# Side-chain changes in a minibinder against a MerR family regulator

The target was a MerR family transcriptional regulator from Bacillota, and the sequence used may represent one domain of the protein. The site under study lay on its helices and mixed hydrophobic side chains with many charged ones, chiefly lysine and glutamate.

Target sequence: MLRSEIQKETGLTRKAIEYYEDKGLINPQKSENGYRDYSIKDLEILKKVSIFRKLGMSISDIYQCISSGGDSLSSVLRKKQHQLDLDEKRKVILEMIVKGESNELINEKVSLLEMEETI

Starting minibinder, 94 residues: NQHHLLQQLLKTIREMKKIIAKITALFKMIDRLFAEAIKLRQKGDKKGAKKVRKMIRKLLKKLKRLMKKLKKLQKKEKKQEKQYNHHHHHHHHQ

All structures and binding effects were computed, and none was measured. Each design was made from the best one so far, called the parent, and compared with it.

## Arginine 41 to glutamate

Changing arginine 41 to glutamate in the binder's first helix gave what was predicted to be a better binder. The starting design could not be placed reliably on the target, whereas this one docked with its Glu41 against target Ile40. Lys41 is the next residue on the target, so removing a positive charge from the binder may have eased repulsion, although no salt bridge appeared. This design became the parent.

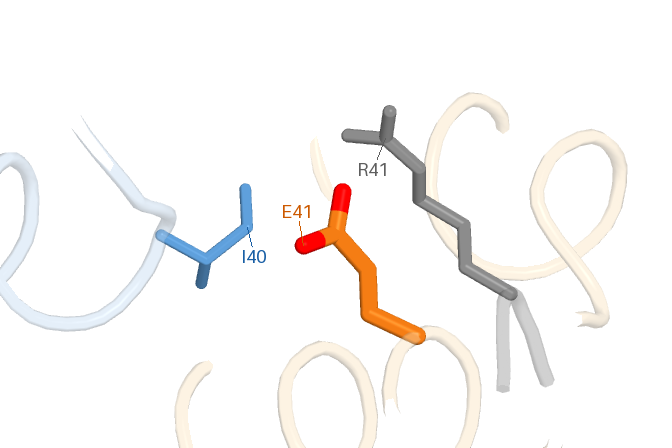
Binder arginine 41 to glutamate, with the old side chain in gray, the new one in orange and target Ile40 in blue. In every panel, a dashed line is a polar contact in that particular model; the text follows the consensus of the predictions, so the two can differ.

## Leucine 9 to aspartate and lysine 17 to isoleucine

The binder with leucine 9 to aspartate and lysine 17 to isoleucine was expected to bind less avidly than the parent. In the parent's first helix, Leu9 only grazed target Lys91, while Lys17 lay against target Leu84 and Asp85 and formed salt bridges with Asp85 and Glu88. The variant had no dependable binding mode and was dropped. Losing the salt bridges was a plausible cause, but the two changes were not separated.

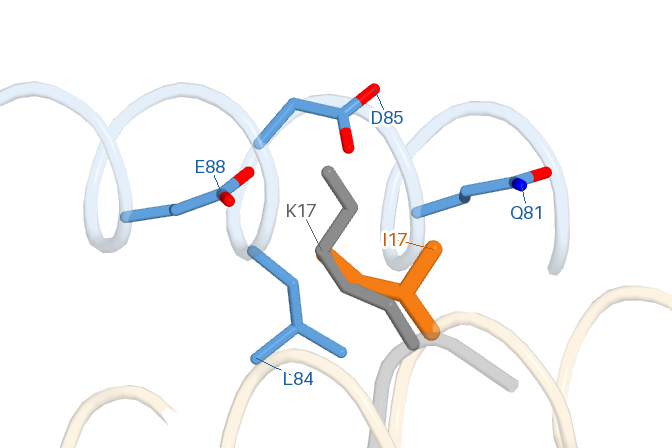
Binder lysine 17 to isoleucine, with target Gln81, Leu84, Asp85 and Glu88.

## Lysine 17 to histidine

With lysine 17 to histidine introduced, predicted affinity fell sharply. The binder no longer settled in a defined position, and the parent was retained. Histidine is shorter than lysine and mostly uncharged at neutral pH, so it probably could not replace the salt bridges to target Asp85 and Glu88.

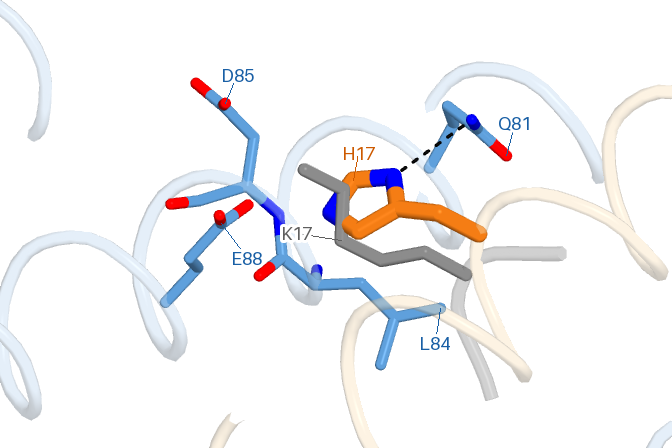
Binder lysine 17 to histidine, with target Gln81, Leu84, Asp85 and Glu88.

## Glutamate 41 to serine and lysine 64 to tryptophan

Against the target, glutamate 41 to serine with lysine 64 to tryptophan made for about the same predicted binding. On the binder's second helix, Trp64 reached target Thr10 and Lys54, where Lys64 had lacked a consistent partner. Binder Ser41, however, gave up the contact with target Ile40, and binder Leu10 lost target Val92. Gains and losses may have cancelled, and neither change was kept.

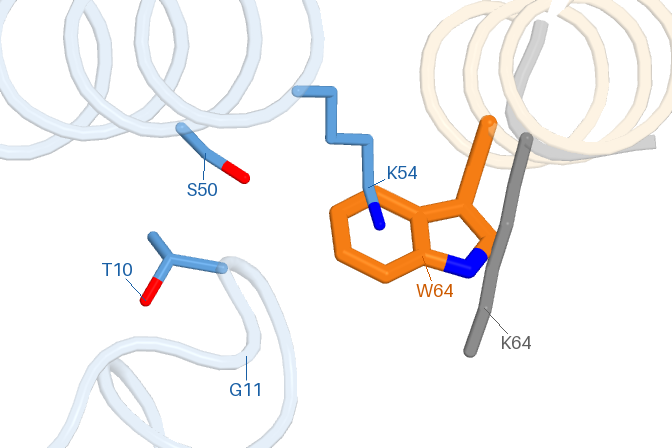
Binder lysine 64 to tryptophan, with target Thr10, Gly11, Ser50 and Lys54.

## Lysine 17 to asparagine

The lysine 17 to asparagine variant was predicted to bind far less tightly than the parent. It could not be docked with any certainty and was discarded. Asparagine can form hydrogen bonds but is short and neutral, which suggested that polarity alone did not satisfy target Asp85 and Glu88.

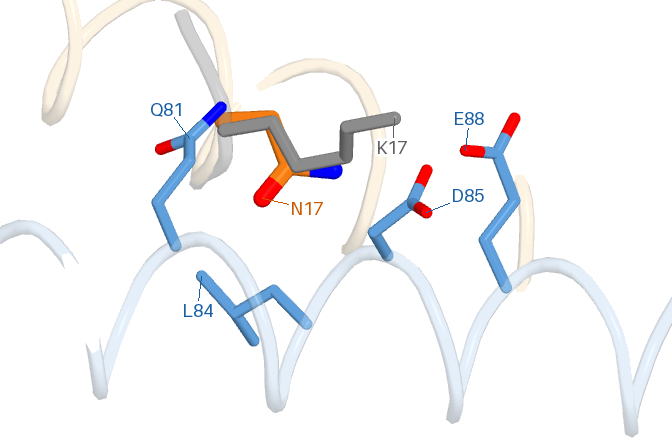
Binder lysine 17 to asparagine, superimposed on the parent's pose, with target Gln81, Leu84, Asp85 and Glu88.

## Phenylalanine 27 to glutamate

Phenylalanine 27 to glutamate produced a worse binder in the prediction. The parent's ring, on the first helix, rested on target Ile51 and Leu73, while the variant had no reliable placement. Burying a carboxylate against such hydrophobic residues is costly, which probably explained the decline. The parent kept Phe27.

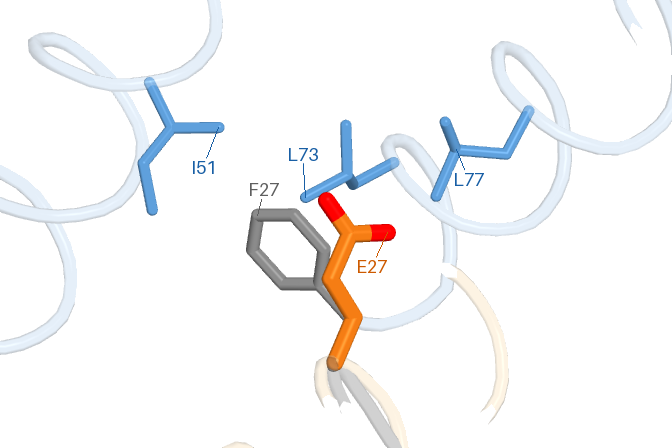
Binder phenylalanine 27 to glutamate, superimposed on the parent's pose, with target Ile51, Leu73 and Leu77.

## Phenylalanine 27 to methionine

The binder with phenylalanine 27 to methionine was expected to bind about as avidly as the parent. Its Met27 met target Ile51 and Leu73, just as the ring had. This patch therefore seemed to need a sizeable hydrophobic side chain, though not necessarily an aromatic one. The change was not carried forward.

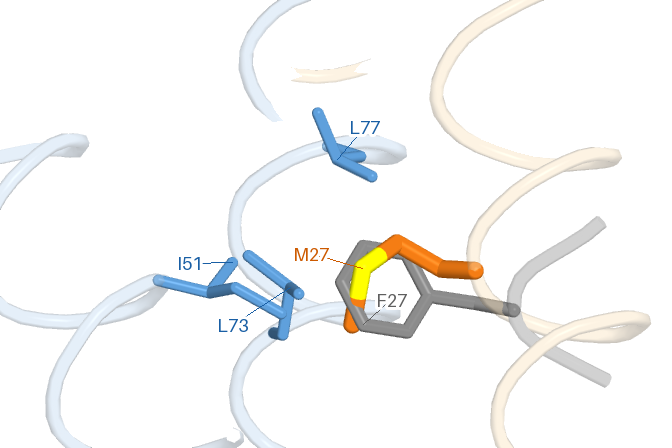
Binder phenylalanine 27 to methionine, with target Ile51, Leu73 and Leu77.

## Lysine 28 to threonine

With lysine 28 to threonine introduced, computed affinity held roughly steady. Lys28, on the binder's first helix, had only brushed target Ser74, and threonine made no lasting contact. The position appeared peripheral, and the parent stayed as it was.

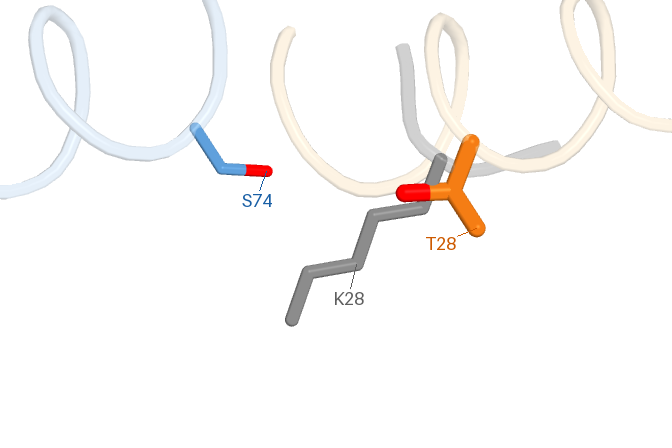
Binder lysine 28 to threonine, with target Ser74.

## Methionine 67 to isoleucine and glutamine 74 to glutamate

Together, methionine 67 to isoleucine and glutamine 74 to glutamate made for a better binder, as modelled. On the binder's second helix, Ile67 kept methionine's contacts with target Lys54 and Leu55 but lost Ile51. Binder Glu74 lost glutamine's faint contact with target Lys80. Nearby, binder Lys71 gained a hydrogen bond to the backbone of target Lys54, so the helix may have seated more favorably. Neither change could be credited alone, and both were carried forward.

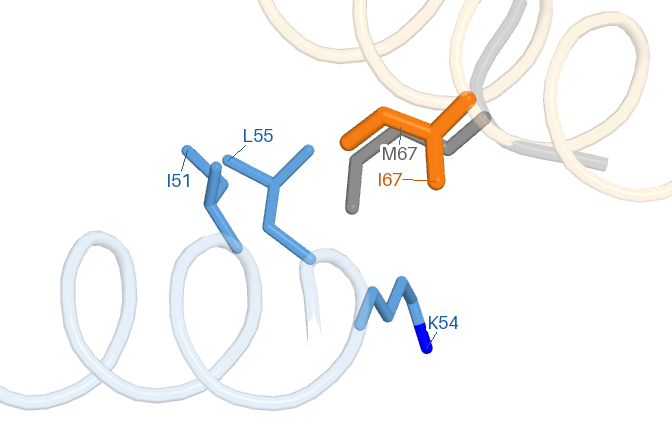
Binder methionine 67 to isoleucine, with target Ile51, Lys54 and Leu55.

## Glutamine 7 to lysine, threonine 24 to phenylalanine and phenylalanine 34 to asparagine

The variant combining glutamine 7 to lysine, threonine 24 to phenylalanine and phenylalanine 34 to asparagine was predicted to bind less tightly than the parent. Along the binder's first helix, Lys7 only skimmed target Glu95, to which glutamine had hydrogen-bonded. Binder Phe24 added target Ser74 and Arg78 to threonine's contact with Leu77. Binder Asn34 gave up the ring's packing on target Glu44 and Lys47 for a marginal contact with Lys48.

Binder Leu10, Arg53 and Leu60 also lost their packing on target Val92, Ile40 and Lys47, respectively. These losses apparently outweighed any gain at binder position 24, and all three changes were dropped.

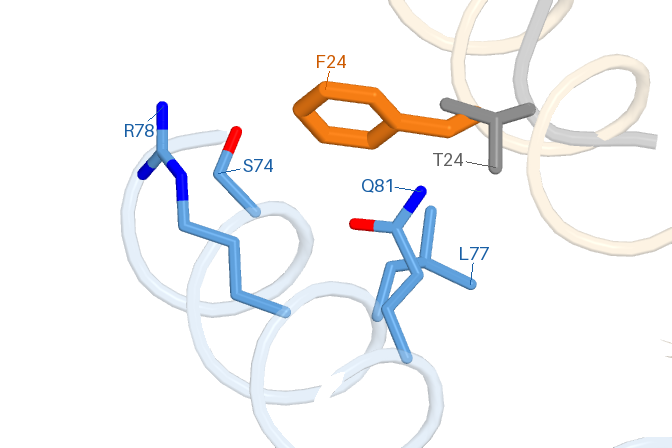
Binder threonine 24 to phenylalanine, with target Ser74, Leu77, Arg78 and Gln81.

## Phenylalanine 34 to glutamine and glutamate 81 to tyrosine

Phenylalanine 34 to glutamine with glutamate 81 to tyrosine gave a much worse predicted binder. Neither new side chain held a target contact, so the design lacked both the ring's packing on target Glu44 and Lys47 and the second helix's salt bridge to target Lys91. Binder Gln2 and Arg53 also came away from target Val98 and Ile40, respectively. A polar replacement for binder Phe34 had again accompanied a decline, but the lost salt bridge could also have been responsible. The design was set aside.

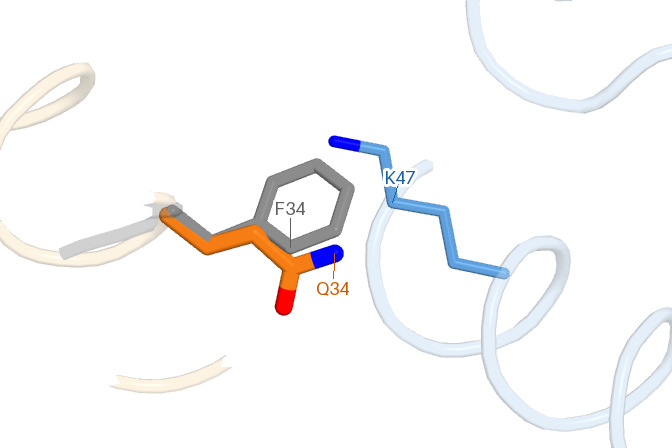
Binder phenylalanine 34 to glutamine, with the parent superimposed on the new pose and target Lys47 drawn.

## Lysine 17 to leucine and glutamate 41 to leucine

The binder with lysine 17 to leucine and glutamate 41 to leucine was expected to bind far less avidly than the parent. It had no trustworthy docked position and was rejected. The parent's Glu41 had touched target Ile40, and its Lys17 had made a backbone hydrogen bond with target Gln81 as well as its packing and salt bridges. Leucine might suit target Leu84 but cannot pair with Asp85 or Glu88, consistent with the earlier replacements of this lysine. An effect from binder position 41 could not be excluded.

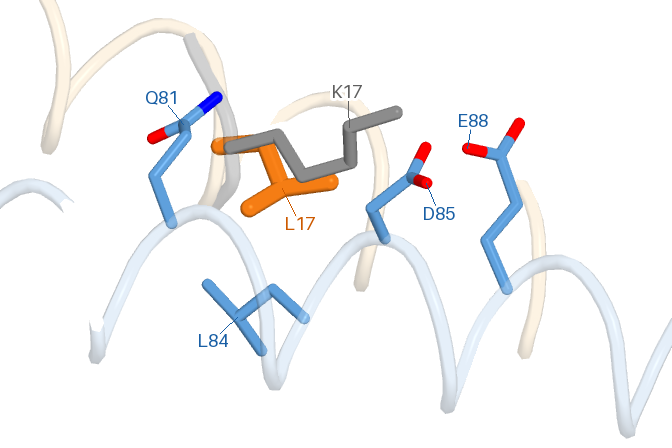
Binder lysine 17 to leucine, superimposed on the parent's pose, with target Gln81, Leu84, Asp85 and Glu88.

## Aspartate 31 to phenylalanine

With aspartate 31 to phenylalanine introduced, modelled affinity fell steeply. Asp31, on the binder's first helix, had formed a salt bridge with target Lys48 despite lying near the like charge of target Glu44. The variant's placement became uncertain, perhaps because the bridge was gone or because a bulky ring fitted poorly among charged residues. Aspartate was retained.

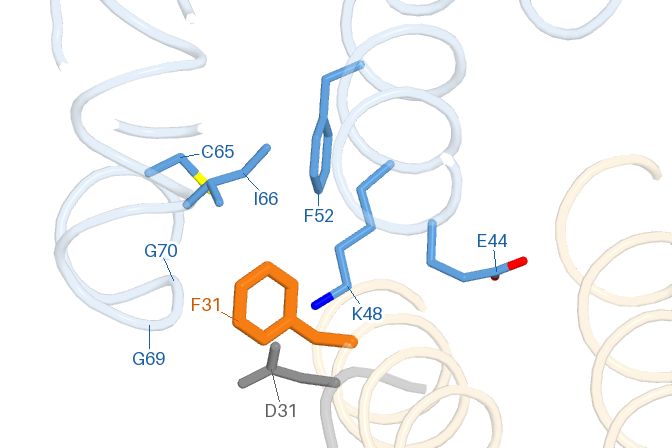
Binder aspartate 31 to phenylalanine, with target residues including Glu44, Lys48 and Phe52.

## Lysine 71 to asparagine and glutamate 77 to arginine

Against the target, lysine 71 to asparagine with glutamate 77 to arginine made for better predicted binding. On the binder's second helix, Asn71 preserved the hydrogen bond to the backbone of target Lys54, though not lysine's packing there. Binder Arg77 formed a salt bridge with target Asp87, where glutamate had found no stable partner. Binder Lys64 also met target Lys54, while binder Glu81 came near the like-charged target Asp87. The new bridge plausibly helped, but its effect was not isolated. Both changes entered the parent.

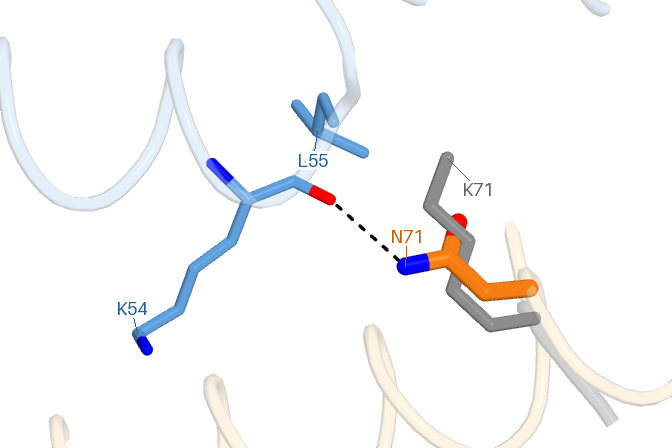
Binder lysine 71 to asparagine, with target Lys54 and Leu55.

## Arginine 57 to tyrosine

The arginine 57 to tyrosine variant was predicted to bind less tightly than the parent. Arg57, on the binder's second helix, had formed a salt bridge with target Glu9, against which tyrosine merely rested. Binder Leu60 and Lys64 lost target Ile51 and Lys54, respectively, and a new salt bridge from binder Glu74 to target Lys80 apparently did not compensate. Charge pairing seemed to matter here, and the arginine stayed.

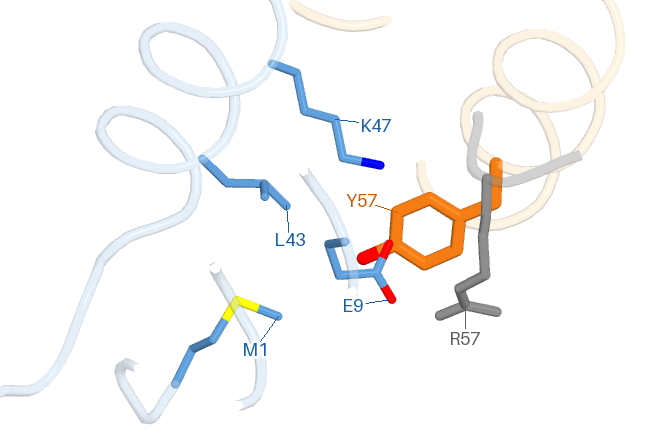
Binder arginine 57 to tyrosine, with target Met1, Glu9, Leu43 and Lys47.

## Isoleucine 20 to leucine, arginine 53 to leucine and leucine 60 to serine

Isoleucine 20 to leucine, arginine 53 to leucine and leucine 60 to serine together yielded a better binder in the prediction. On the binder's first helix, Leu20 kept target Lys80 and Gln81 but released Leu77. On its second, Leu53 settled against target Ile40, where arginine had only grazed Met1, Ile40 and Leu43. Binder Ser60 traded packing on target Lys47 and Ile51 for a hydrogen bond to Lys47.

Binder Leu6, Phe27 and Phe34 gained target Val98, Leu77 and Ile40, respectively, while binder Ile13 lost target Leu84. Better hydrophobic cover of target Ile40 was one possible explanation, but the changes were tested, and kept, as a set.

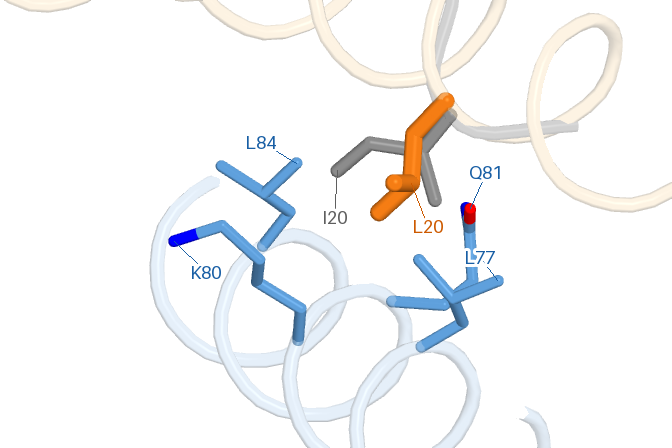
Binder isoleucine 20 to leucine, with target Leu77, Lys80, Gln81 and Leu84.

## Leucine 9 to isoleucine

The binder with leucine 9 to isoleucine was expected to bind more avidly than the parent. Both side chains lay against target Lys91, so the local contacts did not explain the gain. Farther along the helix, binder Phe27 picked up target Phe52, possibly through a small shift in seating. The change was kept.

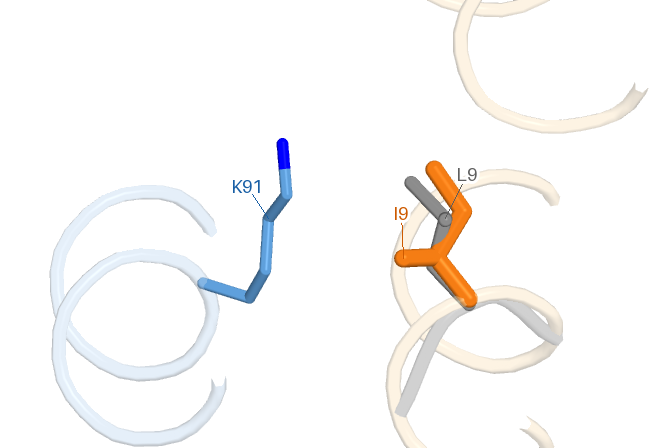
Binder leucine 9 to isoleucine, with target Lys91.

## Alanine 37 to methionine

With alanine 37 to methionine introduced, predicted affinity stayed about level. Either residue on the binder's first helix touched target Ile40, but with methionine, binder Ile38 lost target Lys41 and binder Leu53 lost target Ile40. The larger side chain may simply have displaced its neighbors, and it was not adopted.

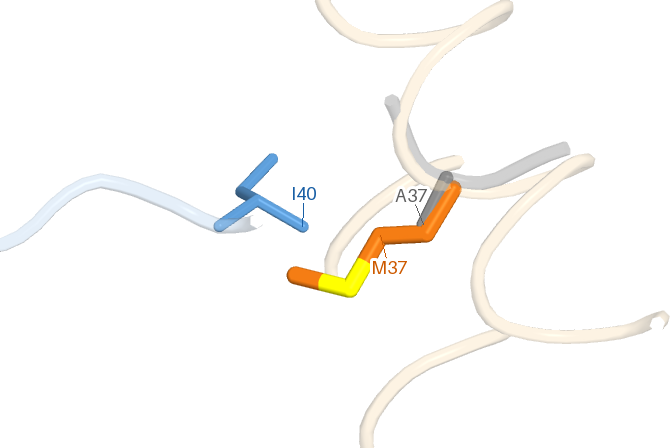
Binder alanine 37 to methionine, with target Ile40.

## The resulting design

The best design was the one produced by leucine 9 to isoleucine, which also inherited binder Leu20, Glu41, Leu53, Ser60, Ile67, Asn71, Glu74 and Arg77. It was predicted to bind far better than the start, and its interface was modelled with confidence.

Final sequence: NQHHLLQQILKTIREMKKILAKITALFKMIDRLFAEAIKLEQKGDKKGAKKVLKMIRKLSKKLKRLIKKLNKLEKKRKKQEKQYNHHHHHHHHQ

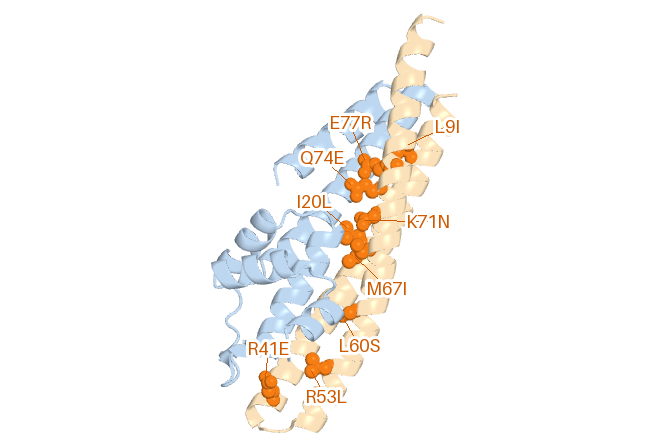
The final complex, with the target in pale blue, the binder in pale orange and side chains that differ from the start as orange spheres.

## What this target wants from a binder

The predictions favored two helices that combined hydrophobic packing with well-placed salt bridges. The clearest needs were binder Lys17, long and positive, opposite target Asp85 and Glu88, and binder Asp31 opposite target Lys48, followed by binder Arg57 opposite target Glu9. Binder Arg77 and Glu81 paired with target Asp87 and Lys91, respectively, although they were tested only alongside other changes.

Binder position 27 favored a large hydrophobic residue, phenylalanine or methionine, against target Ile51 and Leu73. Binder Phe34, Ala37, Ile38 and Leu53 covered target Ile40, and extra bulk at position 37 brought no predicted gain. Glutamate was favored over arginine at binder position 41, and isoleucine over leucine at position 9. With less direct support, binder Leu20 suited target Lys80, Gln81 and Leu84, binder Ile67 suited target Ile51, Lys54 and Leu55, and binder Asn71 supplied a hydrogen bond to the target backbone.

The predictions argued against neutral replacements at binder positions 17, 31 and 57, an acid at 27 and, more tentatively, a polar amide at 34. Every design that replaced a salt-bridging side chain with an uncharged one was predicted to bind more weakly than its parent.